Improving a minibinder against a DUF2007 protein

The target is a DUF2007 domain-containing protein from Acidaminococcus.

Target sequence: MGLFVREKLIYKERGKKEEWKRAQALLKEAGLKLSVTELPGEAPICGCGAKLDIRDFGPQGKIDRNFYYIDVPEKDYEKARTLLMEAGFSAQ

Starting binder sequence: SFELDMLIYEVMRRLGRRGSVKLIDEGNGIYLLIVRIRDENDREIVIPVEGSARYIIRALRRILRALN

Backbone model:
Amino acid sequence: MGLFVREKLIYKERGKKEEWKRAQALLKEAGLKLSVTELPGEAPICGCGAKLDIRDFGPQGKIDRNFYYIDVPEKDYEKARTLLMEAGFSAQ
Amino acid sequence: SFELDMLIYEVMRRLGRRGSVKLIDEGNGIYLLIVRIRDENDREIVIPVEGSARYIIRALRRILRALN
Repeated sequence: MGLFVREKLIYKERGKKEEWKRAQALLKEAGLKLSVTELPGEAPICGCGAKLDIRDFGPQGKIDRNFYYIDVPEKDYEKARTLLMEAGFSAQ
Repeated sequence: SFELDMLIYEVMRRLGRRGSVKLIDEGNGIYLLIVRIRDENDREIVIPVEGSARYIIRALRRILRALN
């Protein structure tokens, strides 16, 4: 039988890995079961005539372009959303 | 959507322990589908697809065809 449970997005940001980890800790301390995802961001491909973002080629080359997600079961959505907002995180 | 759920279930059935399917509701009619598939060399392919339910349905049909 299907074990598929619909998840609702509660957090989505690009390039904010440390914030994403803090949001996870907050929700886990509240006893919520989370699903988390880190996806690579697309790097810009230089096309003919396209300007490059100089920040991509700086001394460190450390622009985090990844996408960071937290999702929760539908039953926990409102609690998770409230917890993130009260702690000052962006919440979906 | 009945068709969306049915297709996800069918992909999950065909993947078995070789993979997983997750569907995330982003709100405003937009979804994020994440399909993970492990090949025989233990390499993992991650297929993220973001879009409307109709767009996700089309992606699932293509994935099912590729799994044959």

Every structure and every change in binding described here is a computed prediction, and none has been measured.

Round 1 makes the substitutions D5F and D25K in the starting binder. Asp5, on its first helix, forms a salt bridge with target Arg6, while Asp25, on its first strand, pairs backbone to backbone with target Glu7 and Leu9 and rests against target Lys8. What happens when both acids are replaced?

Result: The variant scores below the starting design, which remains the current lead. Phe5 meets target Phe4, and Lys25 keeps the backbone pairing while reaching target Val5 and Glu74. The lost Arg6 bridge or a positive charge near target Lys8 may outweigh the new contacts.

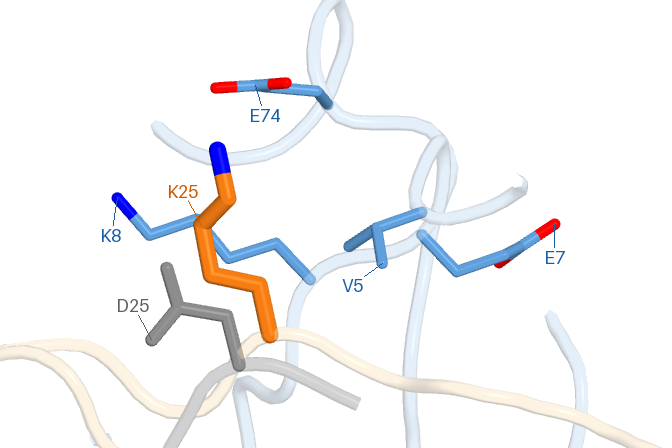
D25K, with the old side chain in gray, the new one in orange, and target Val5, Glu7, Lys8 and Glu74 in blue. In every panel, a dashed line is a polar contact in that particular model; the description keeps to bonds found in a majority of the models.

Round 2 pairs Y9L with K22F. Binder Tyr9 touches target Met1, and binder Lys22 hydrogen-bonds to target Ser35 and Thr37 and forms a salt bridge with target Asp71. How do two hydrophobic replacements fare?

Result: They score far below the current lead, and the binder cannot be placed reliably. Phenylalanine can make none of lysine's polar bonds, a likely cause, although Y9L may contribute.

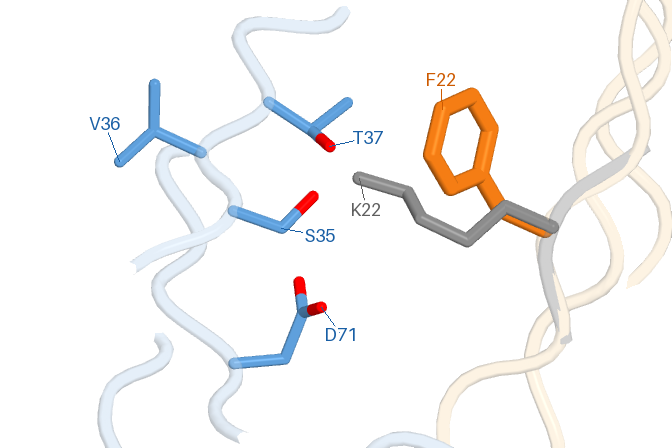
K22F laid onto the earlier pose, beside target Ser35, Val36, Thr37 and Asp71.

Round 3 tries D5Y alone. What does an aromatic ring do in place of the binder's salt bridge to target Arg6?

Result: The design scores level with the current lead and is not kept. Tyr5 lies against target Phe4, so ring packing may roughly repay the lost charge pair.

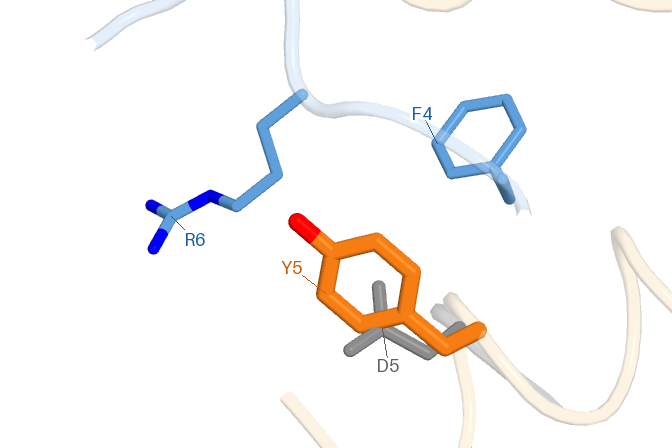
D5Y with target Phe4 and Arg6.

Round 4 makes I34V on the binder's second strand, where Ile34 leans on target Thr37. Does one carbon fewer matter?

Result: There is little change, and the current lead stays. Val34 touches target Leu39 instead, and binder Lys22 adds a hydrogen bond to the backbone of target Val36. It looks like an even trade.

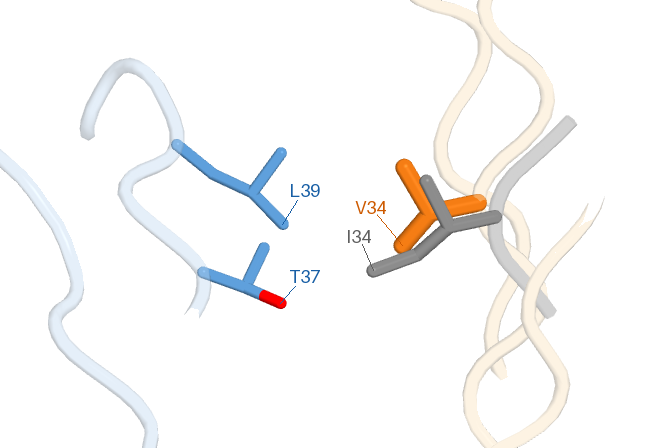
I34V with target Thr37 and Leu39.

Round 5 tests R36Y on the same strand. Binder Arg36 only grazes target Thr37. What does a tyrosine do here?

Result: It ties with the current lead and is set aside. Tyr36 is just as peripheral, which may be why. Elsewhere, binder Arg13 reaches target Met1, and binder Lys22 loses its bridge to target Asp71.

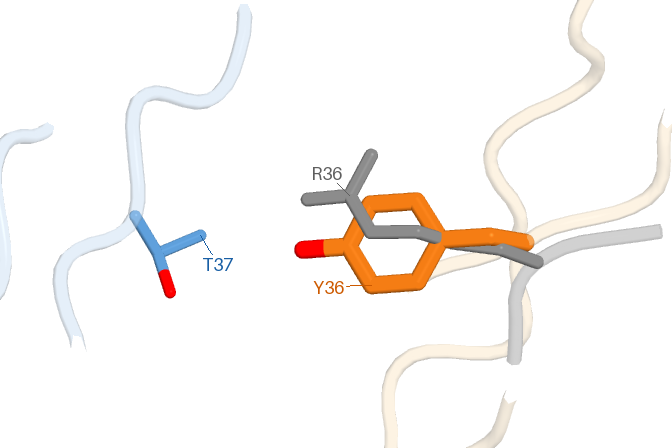
R36Y near target Thr37.

Round 6 introduces E50I on the binder's third strand, where Glu50 forms a salt bridge with target Lys12. How does a branched hydrocarbon compare with the acid?

Result: Isoleucine scores below the current lead, with no dependable binding arrangement. Although it generally suits strands, it offers the target's lysine no opposite charge, which probably accounts for the drop.

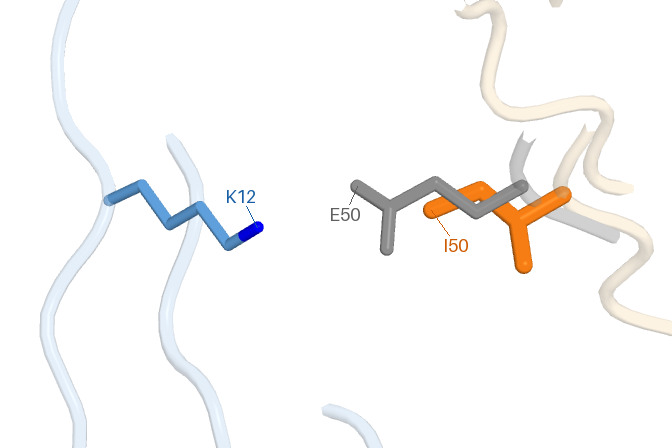
E50I with target Lys12.

Round 7 makes S52T in a binder loop, where Ser52 has no consistent contact with the target. Does the added methyl group register?

Result: The variant scores about the same as the current lead and is not adopted. Thr52 finds no regular partner either, as might be expected of a mild change away from the interface. Binder Tyr9 also leaves target Met1 at no evident cost.

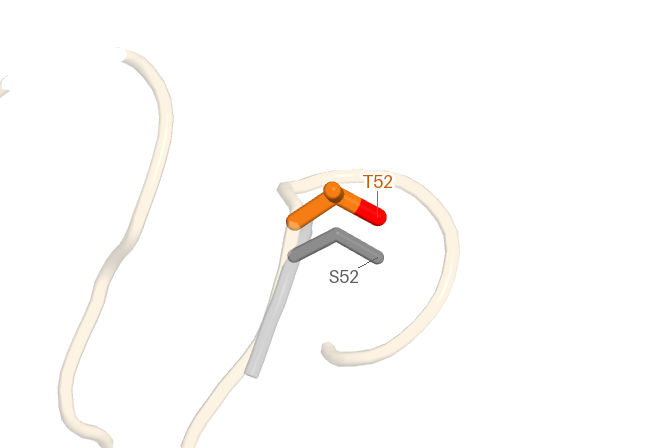
S52T, with no target residue near enough to draw.

Round 8 combines D25E and E50D, lengthening the binder acid beside target Lys8 and shortening the one paired with target Lys12. With the charges unchanged, what does length do?

Result: This pair scores below the current lead. Glu25 keeps the backbone bonds but no longer rests on target Lys8, Asp50 has no lasting contact, and binder Met12 leaves target Phe4. Aspartate may be too short to reach target Lys12, though either substitution could be responsible.

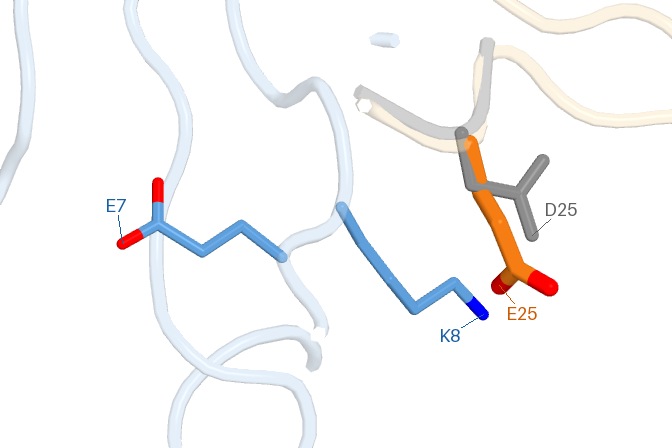
D25E with target Glu7 and Lys8.

Round 9 tries P48E. Binder Pro48, on the third strand, sits against target Leu39. What follows when a flexible acid replaces the rigid ring?

Result: The design scores far below the current lead, and its position on the target becomes uncertain. A charge is probably a poor neighbor for leucine, and proline's backbone shape may matter too.

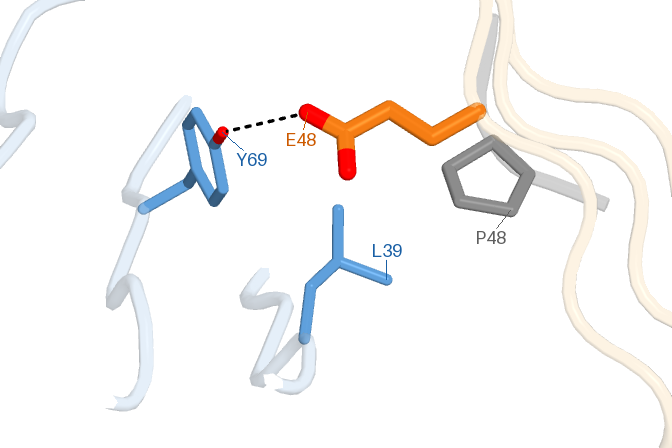
P48E with target Leu39 and Tyr69.

Round 10 joins I8A to R36Y. Binder Ile8, on the first helix, presses on target Phe4, while binder Arg36 brushes target Thr37. How does the smaller helix residue fare alongside the tyrosine?

Result: Together they score above the current lead, and both are carried forward. The binder shifts, with its Ala8 and Val21 touching target Phe4 and its Ser1 making a backbone hydrogen bond to target Arg6. Binder Lys22 trades target Asp71 for the backbone of target Val36, binder Tyr9 leaves target Met1, and Tyr36 stays marginal. Since R36Y alone changes little, alanine may allow the new fit, but it could need the tyrosine to do so.

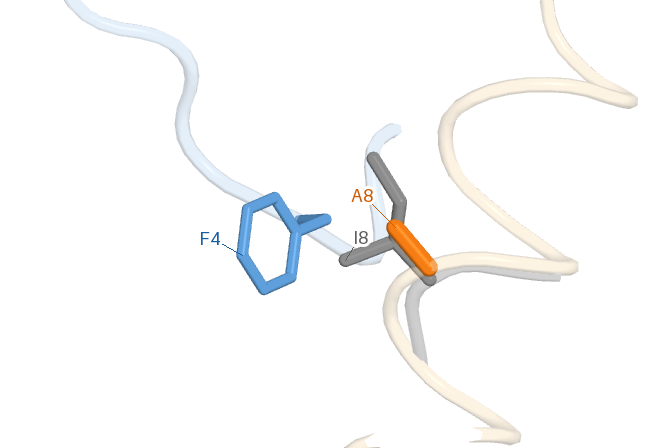
I8A beside target Phe4, with the old binder laid onto the new pose.

Round 11 applies D5Y to this new lead, in which binder Asp5 still pairs with target Arg6. What does the substitution do in this setting?

Result: It now scores above the current lead and is kept. The binder moves again, and Tyr5 lies along target Arg6, while the contacts of binder Ser1, Ala8 and Val21 disappear. An aromatic face can pack well against arginine, and the round 10 substitutions may have made that geometry available. A substitution that is neutral in one background can help in another.

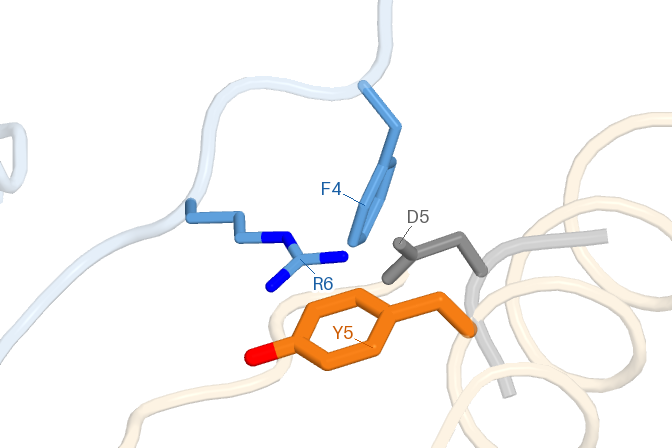
D5Y with target Phe4 and Arg6.

Round 12 makes L32E and V46Y. Binder Leu32 nestles against target Tyr69, and binder Val46 lies at the edge of target Leu39. What do a charge and a larger ring bring to this patch?

Result: The variant scores far below the current lead and yields no trustworthy complex. Burying an acid against the target's tyrosine is a plausible cost, as is crowding by Tyr46, and this round cannot separate them.

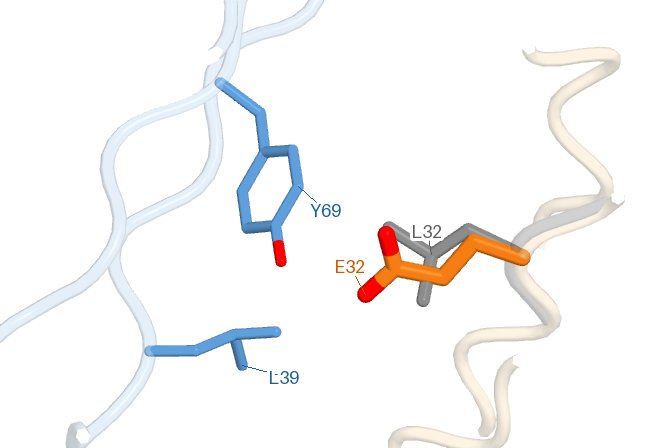
L32E laid onto the earlier pose, with target Leu39 and Tyr69.

Round 13 tests Y5D and Y36R, leaving Ala8 as the only change from the start. Binder Tyr5 rests on target Arg6, and binder Tyr36 skims target Thr37. How do the original residues compare?

Result: They score below the current lead, so both tyrosines stay. The salt bridge to target Arg6 returns, as do the contacts of binder Ser1, Ala8 and Val21. Extra contacts thus need not mean stronger predicted binding, and round 11 suggests that losing Tyr5 is at least part of the cost.

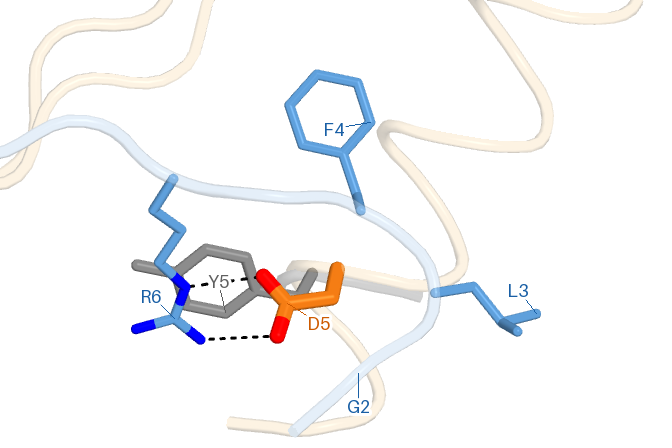
Y5D with target Gly2, Leu3, Phe4 and Arg6.

Round 14 couples L32M with Y36H. Binder Leu32 contacts target Tyr69, and binder Tyr36 just reaches target Thr37. What comes of two fairly conservative replacements?

Result: The pair scores far below the current lead. Met32 still meets target Tyr69, His36 has no stable partner, and binder Lys22 regains its bridge to target Asp71. These contacts do not explain so large a fall.

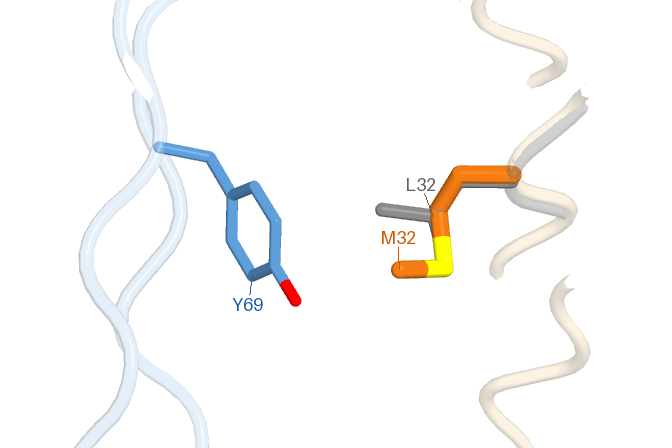
L32M with target Tyr69.

Round 15 makes P48V, again replacing the binder proline that touches target Leu39. How does a small hydrophobic residue do there?

Result: Valine scores far below the current lead. It touches target Leu39 and Ile45, but the binder shifts, bringing its Arg43 into a salt bridge with target Asp53 and near the like charge of target Arg55. With both glutamate and valine faring badly, proline's shape seems to supply something that hydrophobicity alone does not.

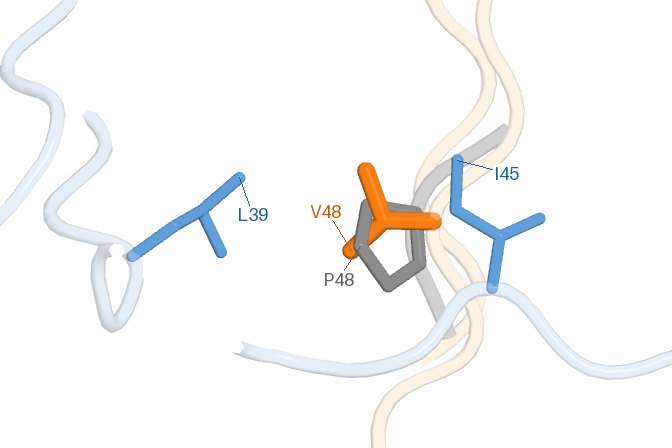
P48V with target Leu39 and Ile45, the old binder laid onto the new pose.

Round 16 combines I34V with Y55R. Binder Ile34 sits on target Thr37, while Tyr55, on the binder's second helix, has no persistent target contact. What do they do together?

Result: The combination scores above the current lead and replaces it. The binder repositions, with Val34 against target Leu39 and Arg55 still without a regular partner. I34V is neutral in round 4 and Y55R is never tried alone, so neither earns sole credit, and the contacts leave the gain unexplained.

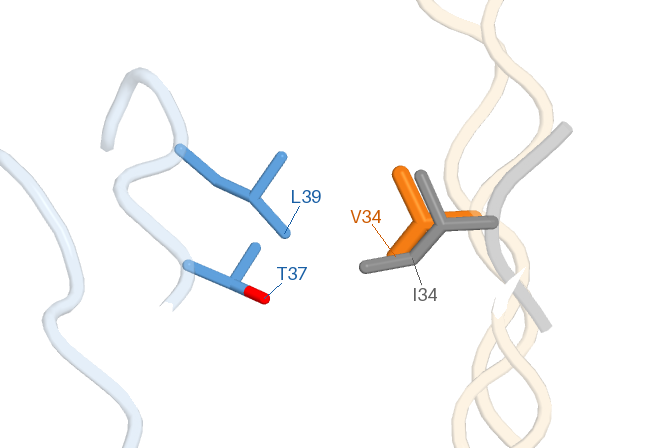
I34V with target Thr37 and Leu39.

The best design carries D5Y, I8A, I34V, R36Y and Y55R. It scores far above the start, and its interface is predicted with confidence.

Final binder sequence: SFELYMLAYEVMRRLGRRGSVKLIDEGNGIYLLVVYIRDENDREIVIPVEGSARRIIRALRRILRALN

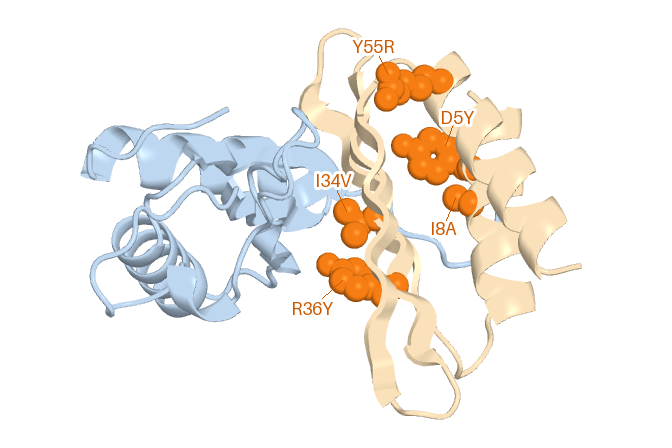
The whole final complex, with the target in pale blue, the binder in pale orange and the side chains that differ from the start as orange spheres.

The predictions favor a binder whose first strand pairs with the backbone of target Glu7 and Leu9. Binder Asp25 makes that pairing while resting on target Lys8, and binder Ile24 covers target Leu9 and Asp71. Polar side chains flank this center: binder Lys22 donates hydrogen bonds to target Ser35, Thr37 and the Val36 backbone, and the long acids of binder Glu26 and Glu50 meet target Lys12.

They also favor nonpolar cover for two patches. Binder Tyr5, Met12 and Leu23 gather around target Phe4, with the tyrosine also lying on target Arg6, an advantage seen once binder Ala8 and Tyr36 are present. At the other patch, binder Leu32 meets target Tyr69, and binder Val34 and Pro48 meet target Leu39.

The clearest things to avoid in the binder are replacing Pro48 and putting a hydrophobic residue in place of Glu50. Changes to its Lys22, Asp25 and Leu32 also accompany weaker predicted binding, though always alongside a second substitution. Even replacements that preserve charge or hydrophobicity can score poorly, so length and shape appear to matter as well as chemical class.